Reshaping an antibody against Stage V sporulation protein S

The antibody in this study covers a largely helical patch of Stage V sporulation protein S, where several lysines lie beside an exposed phenylalanine. Each lysine offers a positively charged tip and a greasy stem.

Target sequence: MEAINGDKQVLRCKSSTDANKLAGSIHSTYQSNPTKDLFLRVIGAGALNQATKAVIISNKFFAKKGIVLAMQPSFQDTEDKTTVIELKVLFIRN

Starting antibody variable domains: VH: QVQLQQSGPGLVKPSGTLSLTCAVSGASITSGAWWSWVRQSPGRGLEWIGGIYEDGYTLYSPSLKSRVTMSVDQPKNQFSLHLTSVTAADTAVYYCARDYRGFDYWGQGTLVTVSS VL: DIQLTQSPSSLSVSVGDRVTITCRASQAIYYYLAWYQQKPGKAPKLLLYADNTLQSGVPSRFSGSGSGTDFTLTISSLQPEDFATYYCQHDDFKSFFGGGTKVEIK

Here is the predicted structure of the unmutated complex.
Amino acid sequence: MEAINGDKQVLRCKSSTDANKLAGSIHSTYQSNPTKDLFLRVIGAGALNQATKAVIISNKFFAKKGIVLAMQPSFQDTEDKTTVIELKVLFIRN
Amino acid sequence: QVQLQQSGPGLVKPSGTLSLTCAVSGASITSGAWWSWVRQSPGRGLEWIGGIYEDGYTLYSPSLKSRVTMSVDQPKNQFSLHLTSVTAADTAVYYCARDYRGFDYWGQGTLVTVSS
Amino acid sequence: DIQLTQSPSSLSVSVGDRVTITCRASQAIYYYLAWYQQKPGKAPKLLLYADNTLQSGVPSRFSGSGSGTDFTLTISSLQPEDFATYYCQHDDFKSFFGGGTKVEIK
């Protein structure tokens, strides 16, 4: 779901997600919409691991631009009452 | 003052391996930058070969990917280029460079000639 | 992959002239364009990065403009030390250089 005010983007992550491809998606999403908030949505430990790896890989690409990536986790409830973790990706300029 | 000092042979036989090393002083190789190699020839201009991050993660030019490897030696504060199966088309001046908000520091350049 | 087309390939100019060099990208790029100066026998020297940010120690007569696909390097009043070849670069995951623009004495 897009945010009501249009400032939120969500990428879904599964335990089978290729961390390199997700890192590429993080980069392309930032490139297209650098002012919108970006969230990685995960269910379960395997998905969390892949999302974390994707942020580690992305951080390497952003390092040469003077940008450090961090994650801010939160619980969110879906429409079908499933609790998920969302990782807000923070793009911190040095 | 950041300095990049290149070393390695300037003459390589056809089908051999081109090997160059770039020693970094005045900054740590583990500083969050990428470390790149670029070559330049009269007919091809400047051509990016690839880059390596401090942990060994590499990105290579698609046209050279099958023949290129790079490595980082963190204790020696150095990074290296290996290009296999060279031909006359690989004759060029090779540069190492630090990639942090552009290629802000460059090595002195090494002319590598591929000749028998 | 991004292709960069520089124009002109060369130009003849006099000291004091305003010089404009263009770089056109094959698709839109943001924040990842850099400009370099190279003199014979020397490594390239970074002039600008992130489209129009001036590198430390580079004279203010150098400036960058443009966005998307069309970018310009301007030298407001050419000095004798500015005769050189100038390159644009897209530096993202992969890196691509333009073909260069040679600035020489008229």

All structures and binding outcomes here are computed predictions, not measurements. Numbering runs sequentially along each chain, and antibody residues are marked heavy or light. Each mutant is compared with the baseline, the best design so far.

What do heavy G32→D, Y53→H and Y57→S do together? Heavy G32 grazes target A63 and K64, and heavy Y53 rests against target K60 and A63. Heavy Y57 covers target I57, K60 and F61 and hydrogen-bonds to target N20.

Result: Predicted binding is greatly reduced. No reliable bound structure emerges, though losing two large rings at the interface is a plausible cause.

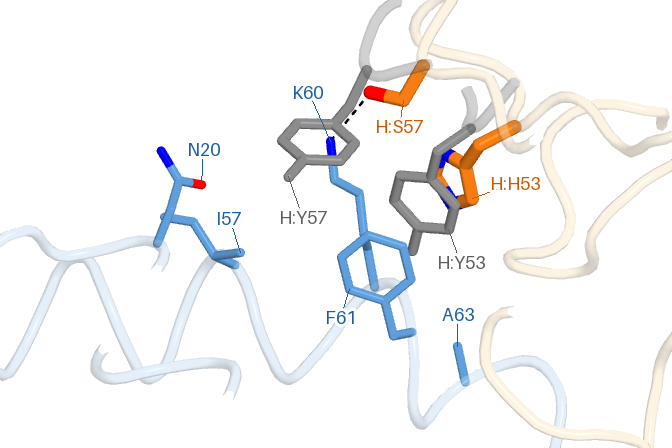
Heavy Y57→S and Y53→H near target N20, I57, K60, F61 and A63, with old side chains gray, new ones orange and target residues blue. The close-ups each come from a single predicted structure, whose polar contacts are dashed; the text goes by what most predictions agree on, which may be fewer bonds.

How about heavy R101→W with light K94→P? Heavy R101 lies against target K65 and shares a backbone hydrogen bond with target K64. Light K94 has no lasting contact.

Result: The pair is predicted to improve binding and becomes the baseline. Tryptophan keeps arginine's contacts. Light D92 gains a hydrogen bond to target Q31 and light F93 meets target K64, while light D91 and D92 lose backbone hydrogen bonds. The proline stays off the target but may reshape their loop; neither substitution can be credited alone.

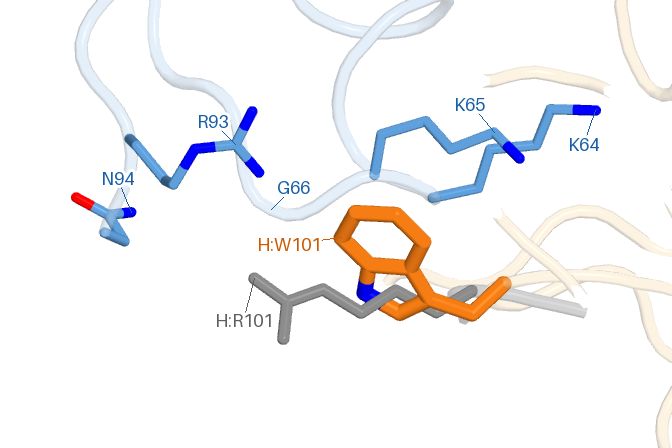
Heavy R101→W beside target K64, K65, G66, R93 and N94.

What happens with heavy G32→D, Y57→N and L59→I? The glycine skims target A63 and K64, while the tyrosine and leucine both lean on target F61.

Result: This mutant is predicted to destabilize the complex severely. Its placement is uncertain, but a small polar asparagine is probably a poor replacement for the tyrosine ring.

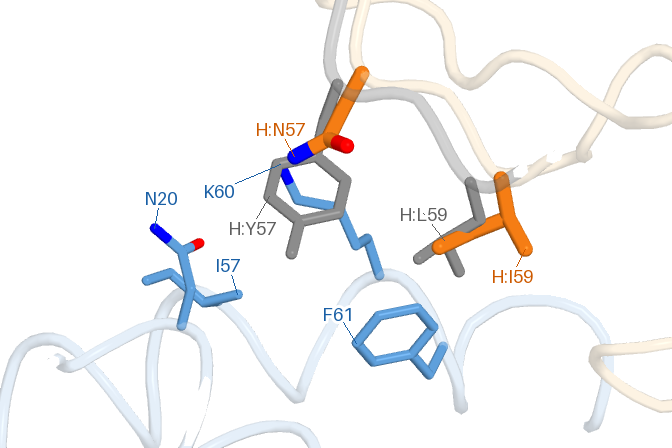
Heavy Y57→N and L59→I beside target N20, I57, K60 and F61.

What does heavy Y53→H do alongside light Y31→I? The heavy tyrosine contacts target K60 and A63, and the light one just brushes target K65.

Result: Predicted binding is reduced. The isoleucine reaches target Q31, but the histidine retains only target K60, and heavy W34 loses target K64. The lost packing may outweigh the gain.

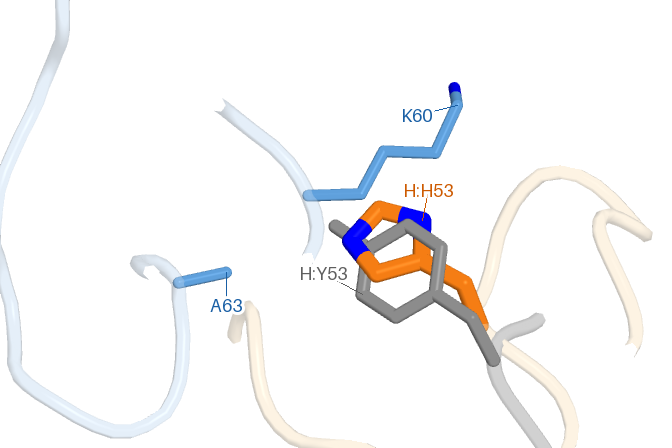
Heavy Y53→H beside target K60 and A63.

How do heavy D55→L and Y57→F fare? The aspartate forms a salt bridge with target K60, and the tyrosine hydrogen-bonds to target N20.

Result: They are predicted to impair binding. Phenylalanine preserves the ring contacts, but both polar links vanish and leucine finds no steady partner. Giving up the charge pair may be part of the cost.

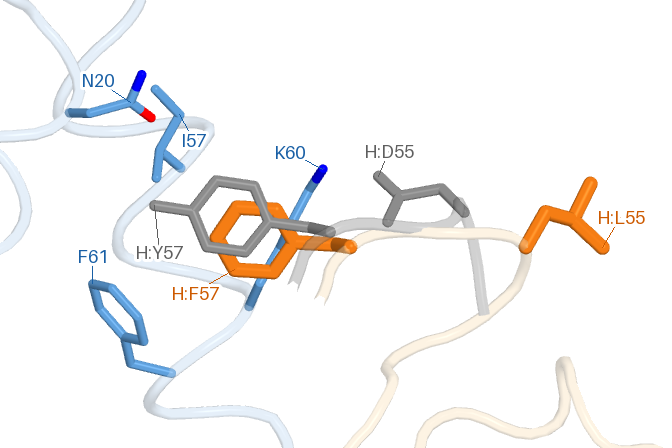
Heavy Y57→F and D55→L beside target N20, I57, K60 and F61.

What if heavy L59→I accompanies the reversal heavy W101→R? The leucine touches target F61, and the tryptophan contacts target K64 and K65.

Result: Predicted binding is improved, and both substitutions carry forward. The new residues keep those contacts, and light Y31 gains target P34. Heavy Y57 loses target N20 and I57, and light D91 loses a salt bridge to target K65. These shifts do not readily explain the gain.

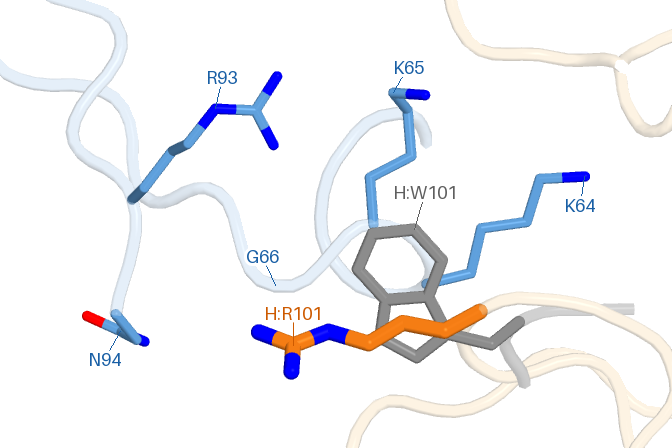
Heavy W101→R beside target K64, K65, G66, R93 and N94.

What follows from heavy Y53→H and Y57→N? These tyrosines share target K60, with the first also touching target A63 and the second target F61.

Result: The pair is predicted to impair binding greatly. Histidine contacts only target K60, which asparagine hardly reaches. The smaller side chains probably leave too much of this helix uncovered.

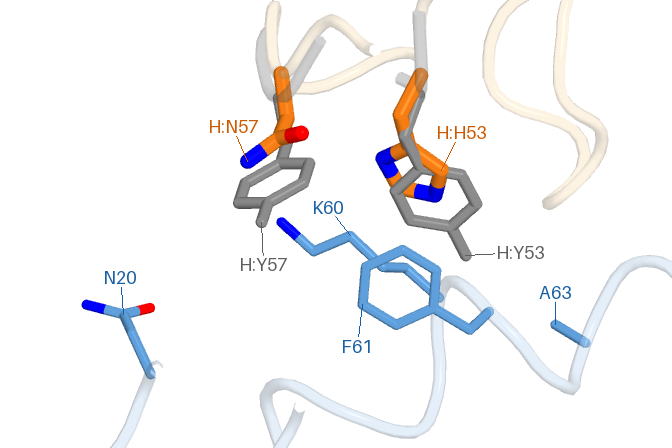
Heavy Y53→H and Y57→N beside target N20, K60, F61 and A63.

How does the complex respond to heavy Y57→R and light D92→N? The tyrosine rests on target K60 and F61, and the aspartate hydrogen-bonds to target H27 and Q31.

Result: Predicted binding is sharply reduced, with no dependable structure to inspect. Both substitutions make the antibody more positive, which may sit badly with a lysine-rich surface.

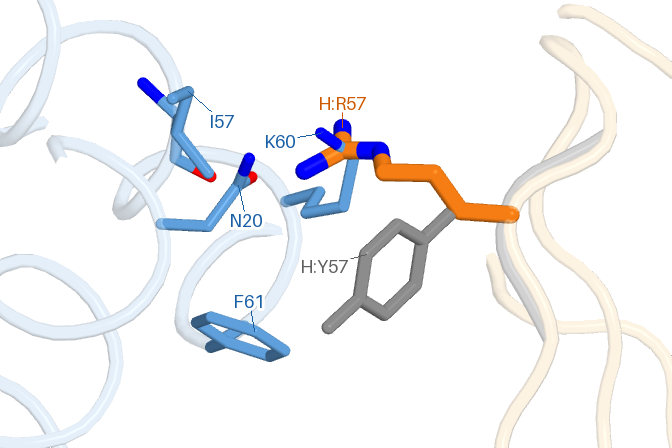
Heavy Y57→R, overlaid on the earlier design's pose, beside target N20, I57, K60 and F61.

What about heavy G32→D, Y53→H and Y57→N together? The glycine sits at the edge of target A63 and K64, while the tyrosines span target K60, F61 and A63.

Result: The trio is predicted to destabilize the complex. Ring contacts dwindle again, but the aspartate meets target A63 and makes a backbone hydrogen bond with target K64. That may explain why the loss is milder than with the two tyrosine substitutions alone.

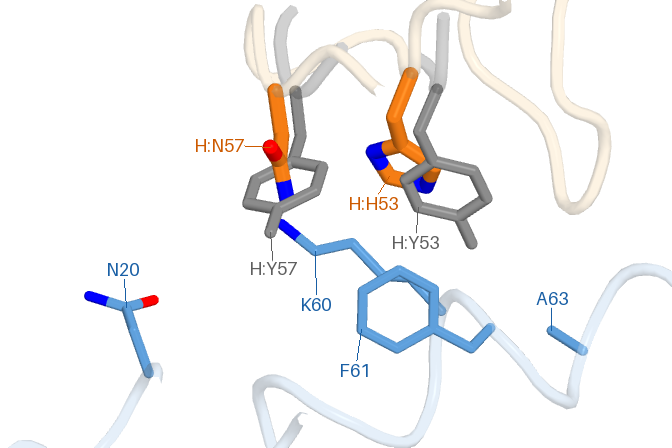
Heavy Y57→N and Y53→H beside target N20, K60, F61 and A63.

What do light Y30→R, Y31→H and Y32→S do to the first light-chain binding loop? Light Y30 touches target S32 and P34, light Y31 contacts target P34 and K65, and light Y32 lies against target Q31 and K65.

Result: The mutant is predicted to stabilize the complex and becomes the baseline. Arginine hydrogen-bonds to the backbone of target Y30, N33 and P34, and histidine hydrogen-bonds to target R93. Serine scarcely reaches target K65, which gains a salt bridge with light D92, while light F93 loses target F61. Arginine suits exposed backbone carbonyls, and the new polar links together probably outweigh the lost packing.

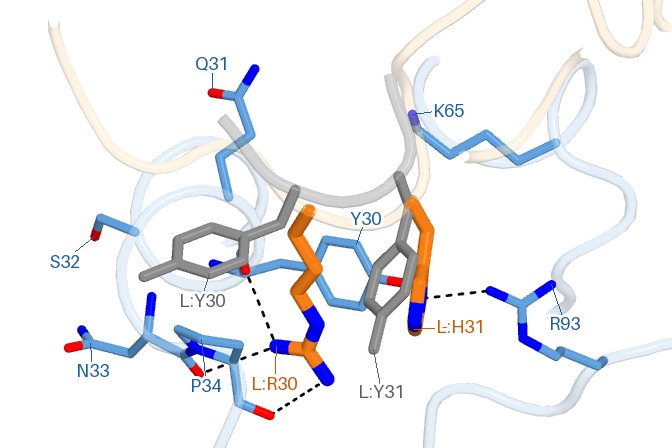
Light Y30→R and Y31→H beside target Y30, Q31, N33, P34 and R93.

What comes of heavy G32→D with light S32→Y? Both existing residues make only glancing contact, the glycine with target A63 and K64 and the serine with target K65.

Result: Predicted binding is reduced. Aspartate adds little, while tyrosine regains target Q31 and K65 and some other contacts return. However, light R30 loses its hold on target Y30, and heavy R101 loses a hydrogen bond to the backbone of target N94. The bulky ring may displace the neighboring light-chain arginine.

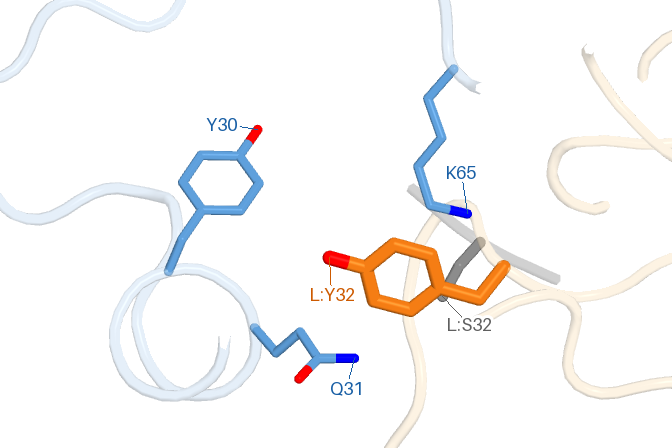
Light S32→Y beside target Y30, Q31 and K65.

And if light S32→Y is paired with heavy Y53→H? The serine skims target K65, and the heavy tyrosine now rests only on target K60.

Result: This combination is predicted to impair binding greatly. Histidine keeps target K60, and the new tyrosine again meets target Q31 and K65. Light R30 loses hydrogen bonds to the backbone of target Y30 and N33, which again suggests crowding in its loop.

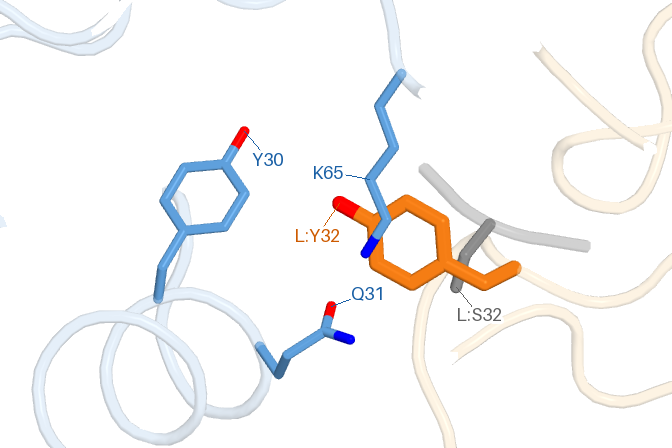
Light S32→Y with target Y30, Q31 and K65.

How do heavy G32→D and Y53→H behave as a pair? The glycine brushes target A63 and K64, and the tyrosine leans on target K60.

Result: Predicted binding is essentially unchanged, so the baseline stays. Histidine holds target K60, while aspartate settles against target A63 and forms a backbone hydrogen bond with target K64. This points to light S32→Y as the likely problem in the previous two mutants, although the heavy substitutions could be offsetting each other here.

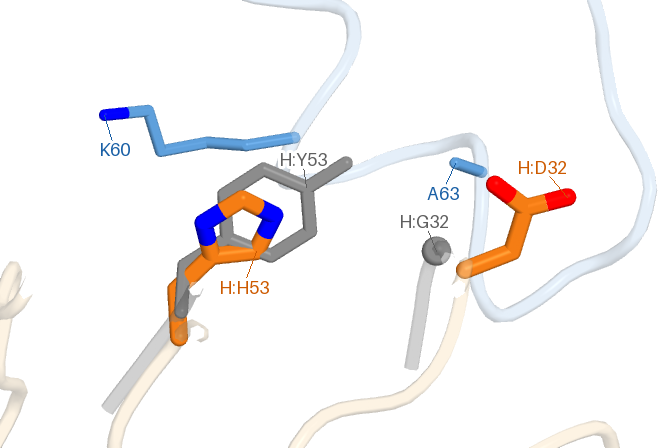
Heavy G32→D and Y53→H beside target K60 and A63.

What is the effect of heavy Y53→D, heavy R101→F and light S32→A? The tyrosine touches target K60, the arginine engages target K64, K65 and N94, and the serine grazes target K65.

Result: Predicted binding is greatly reduced, and the antibody cannot be placed with confidence. Lost cover over target K60 and the loss of arginine's side-chain hydrogen bonding may both contribute.

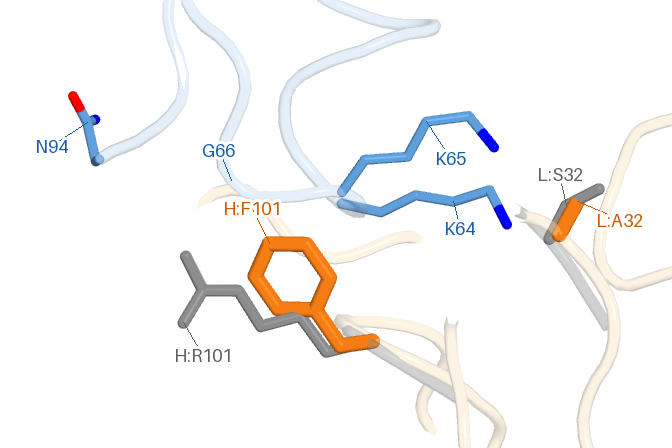
Heavy R101→F and light S32→A, overlaid on the earlier design's pose, beside target K64, K65, G66 and N94.

What do heavy D55→E and light S32→D bring? The heavy aspartate pairs with the charge of target K60, and the serine lies just within reach of target K65.

Result: Predicted binding is about the same, and neither substitution is kept. Light D32 forms a salt bridge with target K65, but the longer heavy E55 loses target K60, and some packing slips elsewhere. One charge pair seems to be traded for another.

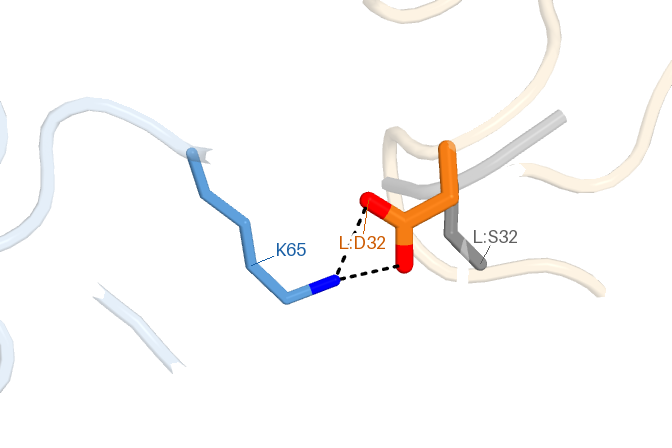
Light S32→D beside target K65.

The best design is the tenth mutant, which differs from the start by heavy L59→I and light Y30→R, Y31→H, Y32→S and K94→P. Its predicted binding is greatly improved over the starting antibody, with moderate confidence in the modeled interface.

Final sequence: VH: QVQLQQSGPGLVKPSGTLSLTCAVSGASITSGAWWSWVRQSPGRGLEWIGGIYEDGYTIYSPSLKSRVTMSVDQPKNQFSLHLTSVTAADTAVYYCARDYRGFDYWGQGTLVTVSS VL: DIQLTQSPSSLSVSVGDRVTITCRASQAIRHSLAWYQQKPGKAPKLLLYADNTLQSGVPSRFSGSGSGTDFTLTISSLQPEDFATYYCQHDDFPSFFGGGTKVEIK

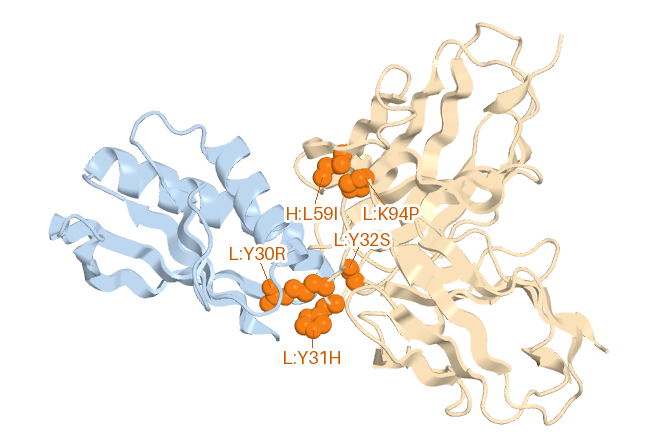
The final complex, with the target pale blue, the antibody pale orange and side chains that differ from the start as orange spheres.

The predictions favor a binder that meets the target's lysines with both rings and acids. Aromatic heavy W34, Y53, Y57 and Y100 and light F93, along with heavy I59, cover target K60, F61 and K64. Heavy D55 pairs with target K60, heavy D99 and light D91 with target K64, and light D92 with target K65. Around this core, the favored side chains make hydrogen bonds: light R30 and heavy R101 to the target backbone, and light H31 to target R93.

The predictions also favor a small residue, serine or perhaps aspartate, at light position 32, and disfavor tyrosine there once light R30 and H31 are present. Histidine at heavy position 53 is tolerated in only one combination. Above all, they argue against removing interface acids or replacing heavy Y57: every mutant that changes this tyrosine has reduced predicted binding, although none changes it alone.